Mutations in a nanobody directed against HypA

The target was the bacterial hydrogenase nickel incorporation protein HypA.

Target sequence: MHETALVKNLIHKLQRVCVEEKAERVVEVSVWLGALCHMSPDHFTEHFLQEASGTCAEHARLRIEASDDIDDPNAQDVLLQSLELETNDEALP

Starting nanobody sequence: EVKLVESGGGLVQPGGSLRLSCAASGRTFSPPEMGWYRQTPGKQRDLVAGISVGGRTDYGDSVKGRFTISRDNTKNTVYLQMNSLKPEDTAVYYCAAAMLAIDDDGVTFYWGQGTQVTVSS

Modelled complex:
């Protein structure tokens, strides 16, 4: 399933970002859908919730922006456009 | 649609300083990486400085110790403080946002329009 593979790739990228940034979790993820990417926002969201479970992205808010510009150079792409991270830097006893 | 808008370029004498700003217009925007690249005519764009969403920085060898990149996520703005400017720093400076393609391993850059920095007597 194309949609499942895309979501798994997103989660993998978010987990790598969490490791690199030493982040506790992902708070928000913004995804940009190209006009020609053949992706349902509803199906993307459903798969995201499933695949994010048990990862640093489990409770992240997902925002989806869909382009209608078929001439965009990225019209066939799905992009991780923005993210918000949380670090657990609270002082420990 | 996010658009990157650079400002702060201009003409400055050798040894002088400039501060470049790059703001995302339209909405709050915190891509995985942002940075500054520069280009002289006939050459490829070279990395000047990059900064991750978590604040990790990287610099081109020729600017280390002279330039400082910083990021203010509350203002969706990235800054480049350029000190001890030299004539070889003359270039068009481009703000870039690196976005990760989800459907492959690619990185897609959104680029600003560029701002001219000229270091000359």
């Amino acid at each position: 399933m194309h949609e499942t593979a895309l979501v798994k790739n997103l989660i993998h990228k978010l987990q790598r970002v969490c490791v690199e940034e030493k982040a506790e979790r992902v708070v928000e993820v913004s995804v940009w859908l190209g006009a020609l990417c053949h992706m349902s926002p509803d199906h993307f969201t459903e798969h995201f919730l499933q695949e994010a479970s048990g990862t640093c992205a489990e409770h992240a808010r997902l925002r989806i922006e869909a382009s209608d510009d078929i001439d965009d150079p990225n019209a066939q792409d799905v992009l991780l456009q923005s993210l918000e991270l949380e670090t657990n830097d609270e002082a420990l006893p | 649609e996010v658009k990157l808008v650079e400002s702060g370029g201009g003409l400055v004498q050798p040894g002088g300083s400039l501060r470049l700003s790059c703001a995302a217009s339209g909405r709050t925007f915190s891509p995985p990486e942002m940075g500054w690249y520069r280009q002289t005519p006939g050459k490829q764009r070279d990395l000047v400085a990059g900064i991750s969403v978590g604040g990790r920085t990287d610099y081109g060898d020729s600017v280390k110790g002279r330039f400082t990149i910083s990021r203010d996520n509350t203002k969706n703005t990235v800054y480049l403080q350029m000190n001890s400017l030299k004539p070889e720093d003359t270039a068009v400076y481009y703000c870039a946002a690196a976005m990760l393609a989800i459907d492959d391993d690619g990185v897609t850059f959104y680029w600003g329009q560029g701002t001219q920095v000229t270091v000359s007597s």

All structures and changes in binding described here were computed, and none was measured.

The first design introduced F29R/S30G into CDR1 of the nanobody and ranked worse than the start. Phe29 had rested against target Gln81, while the backbone of Ser30 had hydrogen-bonded to Ser82 and Leu83 on the same target strand. The variant could not be placed reliably. Losing the aromatic ring or loosening the loop with glycine could each have been responsible.

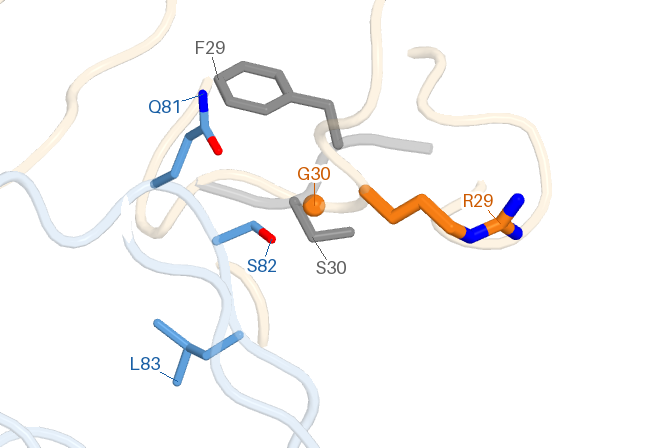
F29R/S30G near target Gln81, Ser82 and Leu83, with old side chains in gray, new ones in orange and target residues in blue. Each close-up shows one of several predicted models, with close polar atoms joined by dashes; some don't hold up in repeat predictions, and the text doesn't count them.

P32L, in the same loop, also scored below the starting design. Pro32 had packed against target Leu80 and Leu83, and no dependable pose emerged with leucine. Since both side chains are nonpolar, the compact shape or rigidity of proline probably mattered.

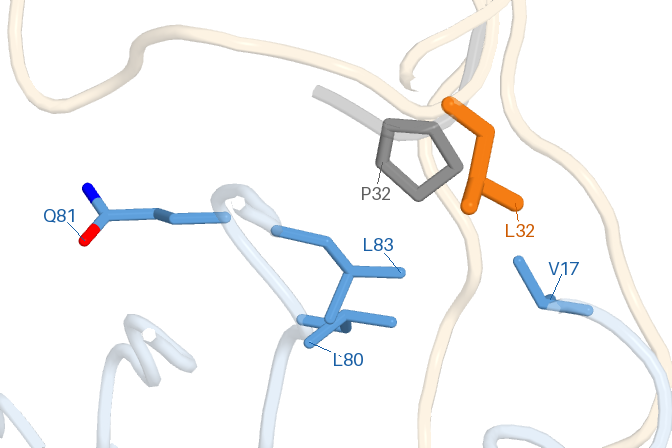
P32L beside target Val17, Leu80, Gln81 and Leu83.

The CDR1 pair F29I/P31L was predicted to be harmful. It replaced both the ring lying against target Gln81 and a proline that only grazed target Gln81, Ser82 and Leu83. The new complex was too uncertain to interpret, and the two effects could not be separated.

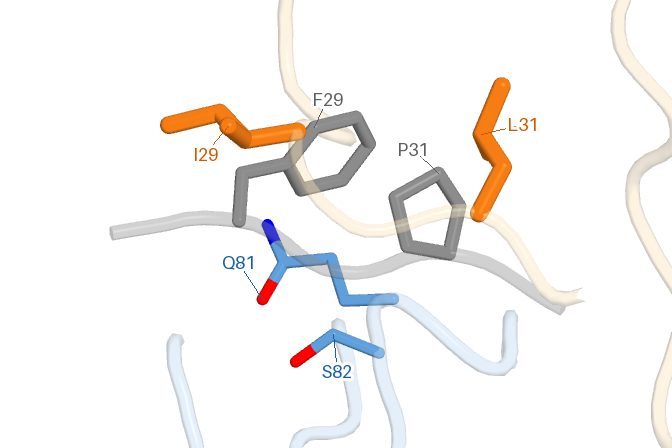
F29I/P31L with target Gln81 and Ser82.

In CDR2, V53E ranked far worse than the start. Val53 had packed against target Glu21 and Leu83. Although the position of the glutamate was unresolved, a negative charge would be expected to fit poorly between an acidic residue and a hydrophobic one.

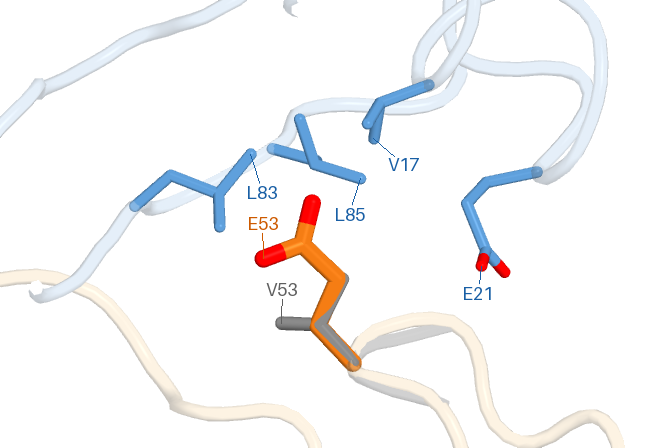
V53E laid onto the earlier design's pose, among target Val17, Glu21, Leu83 and Leu85.

S52F/D104G, spanning CDR2 and CDR3, gave a predicted gain and became the working design. Ser52 had hydrogen-bonded to target Glu21, which Phe52 only brushed, and nanobody Val53 lost its packing on that residue. Gly104 kept the backbone hydrogen bond that Asp104 had made to target Lys13, so the bond did not need the acidic side chain. These contacts did not explain the gain, and neither mutation could be credited alone.

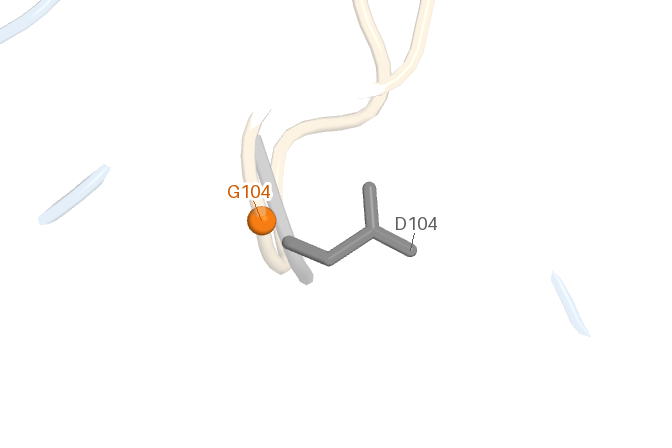
The D104G site, with no target residue near enough to be drawn.

I102W in CDR3 scored far below the working design. Ile102 had nestled among Leu6, Asn9 and Leu10 of a target helix and target Val31, Val78, Leu79 and Leu80, pairing its backbone with that of Val78. The tryptophan variant yielded no trustworthy pose, plausibly because its broad, rigid ring did not fit this largely hydrophobic pocket.

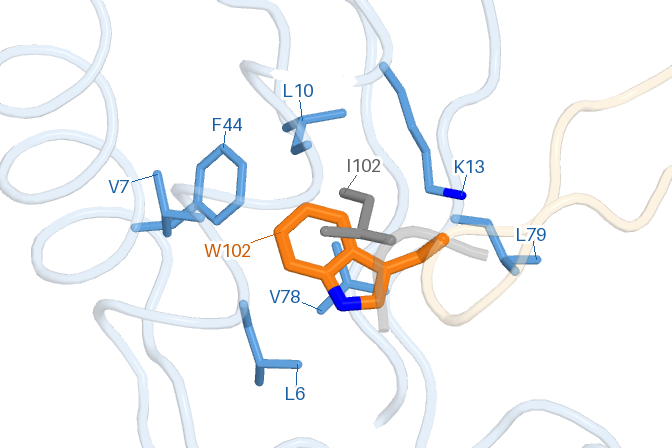
I102W among target residues including Leu6, Leu10, Phe44 and Val78.

P31N/L100E brought a large predicted loss. Nanobody Leu100 had both packed on target Leu80 and paired with its backbone, whereas Pro31 had made only glancing contact. The variant's placement was uncertain. Burying a carboxylate against leucine was a likely cost, but removing the proline may also have contributed.

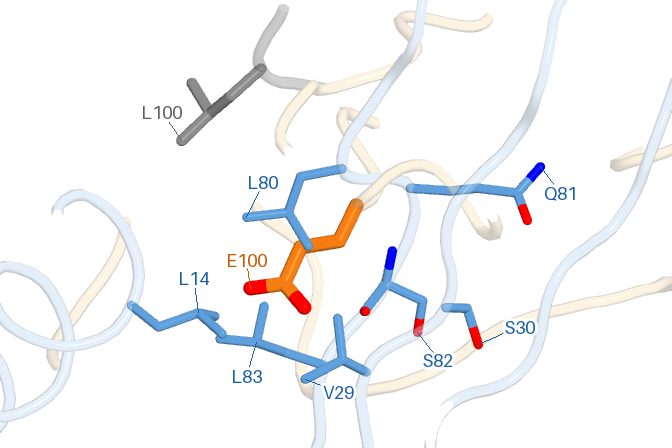
L100E superimposed on the earlier design's pose, near target Leu14, Leu80 and Leu83.

A101R in CDR3 was predicted to be helpful and was carried forward. Ala101 had scarcely reached target Lys13, Val78 and Leu79. Arg101 formed a salt bridge with Asp77 in a target loop, along with a backbone hydrogen bond to target Lys13. Nanobody Asp103 meanwhile shifted from target Leu6 to Asp77 and Val78, bringing two negative charges close. The long, positive arginine probably suited this acidic neighborhood.

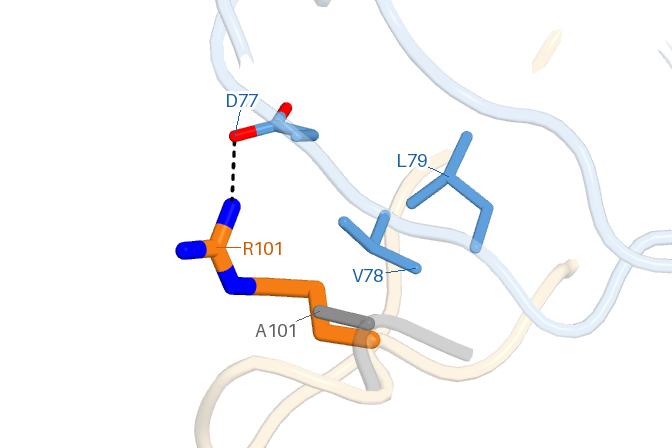
A101R alongside target Asp77, Val78 and Leu79.

S30L in CDR1 ranked worse than the new working design. Leu30 retained the backbone hydrogen bonds of serine to target Ser82 and Leu83 and added packing against target Glu84. The contacts gave no clear reason for the loss, although a nonpolar side chain may be a poor partner for glutamate.

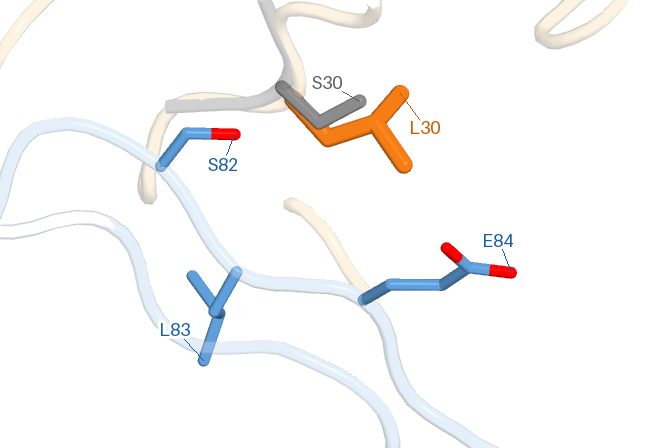
S30L next to target Ser82, Leu83 and Glu84.

P31F/F52S scored far below the working design. Nanobody Phe52, which by then packed on target Glu21, reverted to a serine that hydrogen-bonded to it, and Phe31 merely skimmed target Gln81. Backbone hydrogen bonds disappeared between nanobody Ser30 and target Ser82 and between nanobody Arg101 and target Lys13. This suggested a wider shift of the loops, which either mutation might have caused.

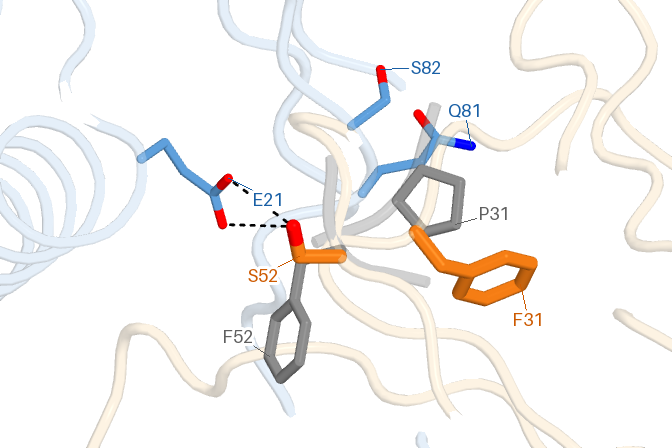
P31F/F52S with target Glu21, Gln81 and Ser82.

The CDR3 pair M99L/D103A ranked better and was adopted into the working design. Met99 had packed on target Leu79 and Gln81, and Leu99 reached Leu80 as well. Ala103 removed the negative charge beside target Asp77, which now made backbone hydrogen bonds with nanobody Ile102, Ala103 and Gly104, although its salt bridge to nanobody Arg101 was lost. Ile102 also gained packing on target Asn9 while leaving Val31 and Leu80. Relief of repulsion and fuller packing at position 99 were both plausible causes, but neither was isolated.

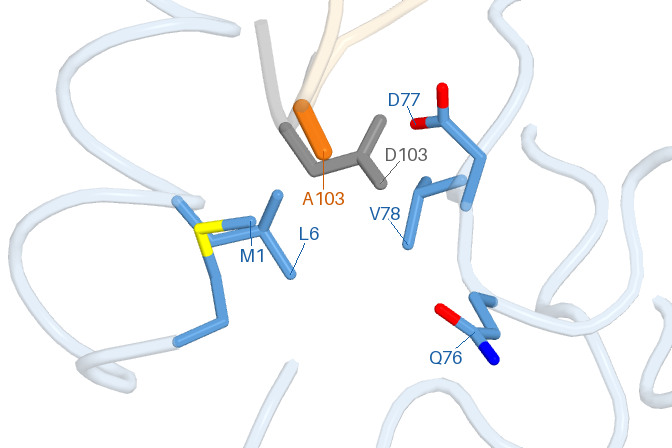
D103A near target Leu6, Gln76, Asp77 and Val78.

G55I in CDR2 produced a predicted loss. Gly55 had hardly touched target Glu21, and isoleucine added only a faint contact with target Thr87. Nanobody Gly54 lost its backbone hydrogen bond to Glu21, and nanobody Pro32 no longer packed on target Leu83. The loop may have needed a backbone conformation that glycine adopts more easily.

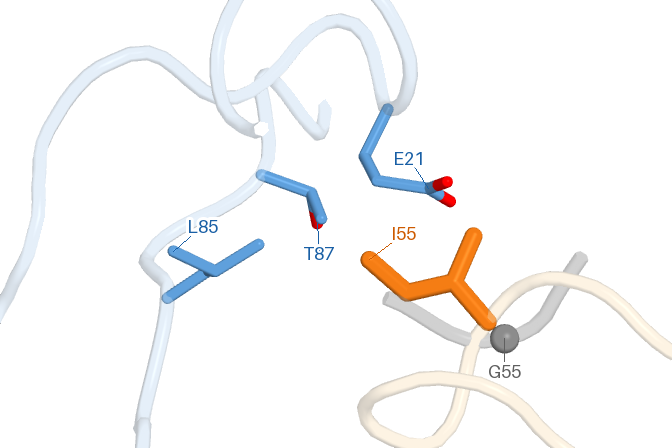
G55I beside target Glu21, Leu85 and Thr87.

P31K in CDR1 was predicted to be very harmful. Like the proline, Lys31 made only marginal contact with target Gln81 and Ser82, and nanobody Pro32 even gained packing on Gln81. The contacts did not account for so large a loss. As a single mutation, it suggested that Pro31 mattered by holding the loop in shape.

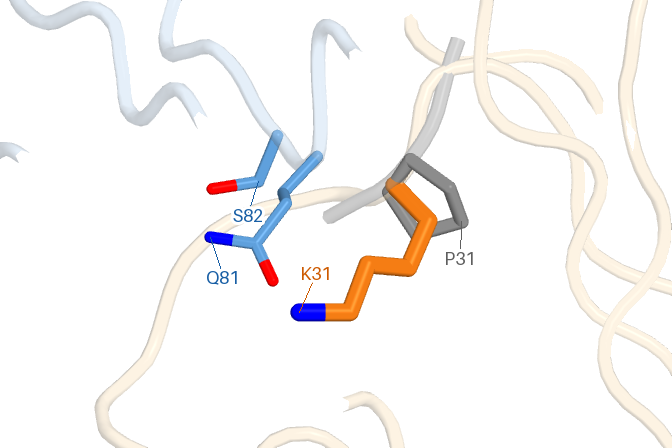
P31K with target Gln81 and Ser82.

P31I/P32E ranked far worse than the working design. Both nanobody prolines were replaced, and no reliable arrangement of the complex was obtained. The loop presumably lost rigidity, while a charge would have been unwelcome where Pro32 had met target Leu80 and Leu83.

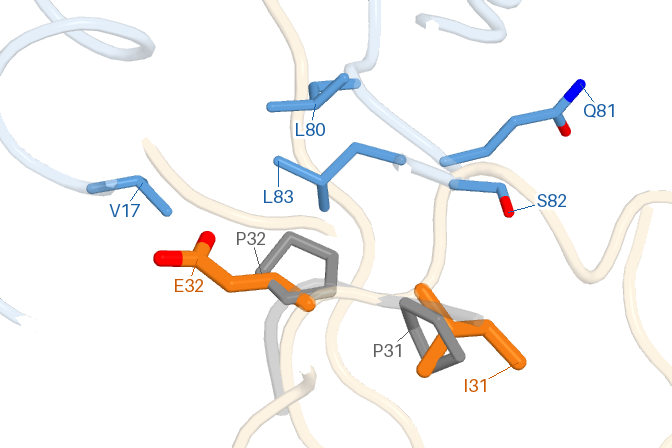
P31I/P32E overlaid on the earlier design's pose, near target Val17, Leu80, Gln81 and Leu83.

S30Q was predicted to be harmless, ranking about level with the working design, which kept its serine. Nanobody Gln30 made the same backbone hydrogen bonds to target Ser82 and Leu83. Given the loss with leucine, this position appeared to bond through its main chain while preferring a polar side chain.

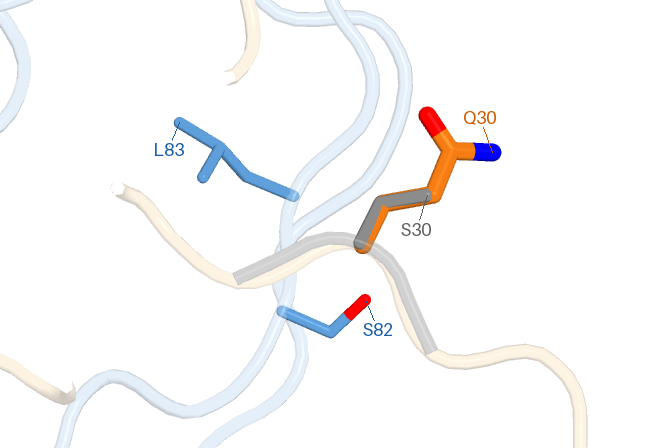
S30Q alongside target Ser82 and Leu83.

R27G in CDR1 scored about the same as the working design and was not retained. Arg27 had formed a salt bridge with target Glu65, whereas glycine made no lasting contact. The ion pair apparently contributed little, as is common when charges can interact with water instead.

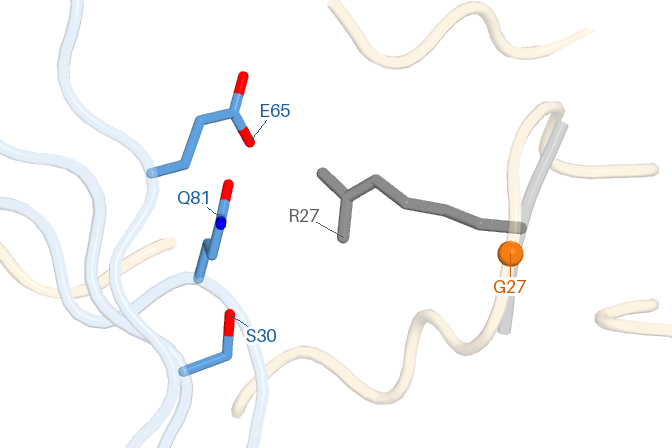
R27G near target Ser30, Glu65 and Gln81.

I102M/T108N in CDR3 gave a large predicted loss. Met102 still packed on target Leu6, Leu10 and Val78 and reached Phe44, but lacked the packing of isoleucine on target Asn9 and Leu79. Asn108 kept the contact of threonine with Leu79 and added a hydrogen bond to target Asn74. Target Asp77 regained its salt bridge with nanobody Arg101 but lost its backbone hydrogen bonds with nanobody Ala103 and Gly104. Flexible methionine may have seated the loop less well, although a cost from T108N could not be excluded.

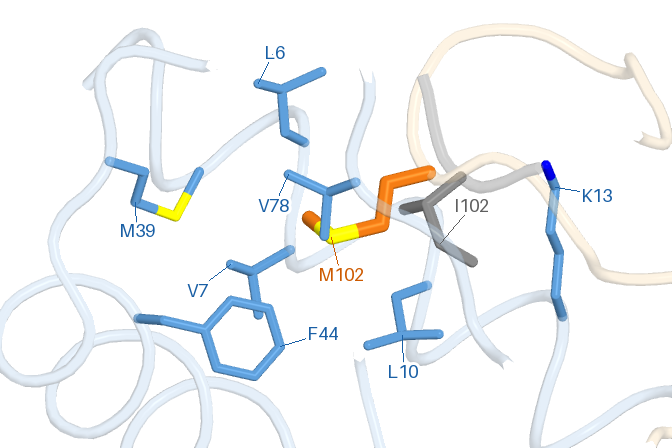
I102M among target residues including Leu6, Leu10, Phe44 and Val78.

The best design overall carried S52F/M99L/A101R/D103A/D104G. It ranked far better than the start, and its interface was predicted with moderate confidence.

Final nanobody sequence: EVKLVESGGGLVQPGGSLRLSCAASGRTFSPPEMGWYRQTPGKQRDLVAGIFVGGRTDYGDSVKGRFTISRDNTKNTVYLQMNSLKPEDTAVYYCAAALLRIAGDGVTFYWGQGTQVTVSS

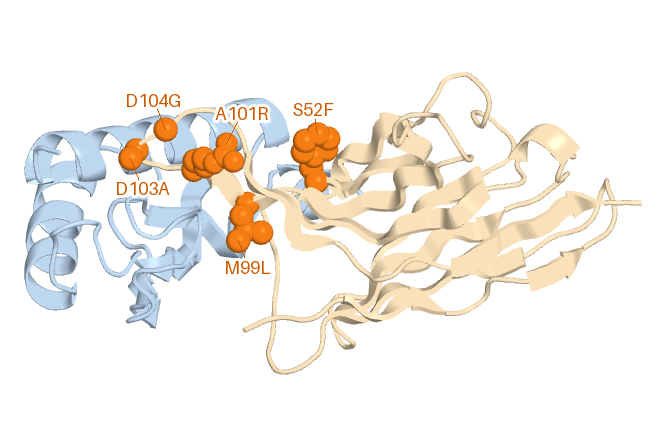
The whole final complex, with HypA in pale blue, the nanobody in pale orange and side chains that differ from the start as orange spheres.

Taken together, the predictions favored a CDR3 that paired its backbone with target Val78 and Leu80 and covered the adjoining hydrophobic surface. Ile102 was central, fitting its branched side chain between this strand and the helix bearing target Leu6 and Leu10, with further packing from nanobody Leu99, Leu100 and Thr108. Near target Asp77, the preferred nanobody had arginine at position 101 and small, uncharged residues at 103 and 104, although the latter two arrived only in paired mutations.

In CDR1, the predictions favored prolines at positions 31 and 32 and a polar residue at 30 whose backbone bonded to target Ser82 and Leu83, while Arg27 was dispensable. In CDR2, the preferred design held nonpolar Val53 against target Leu83 and Leu85, kept glycine at 55, and engaged target Glu21 through Gly54 and Arg56. The predictions disfavored acidic side chains facing the target's leucines, a bulky ring at nanobody position 102, and replacement of Pro31 or Gly55, however little those residues touched the target.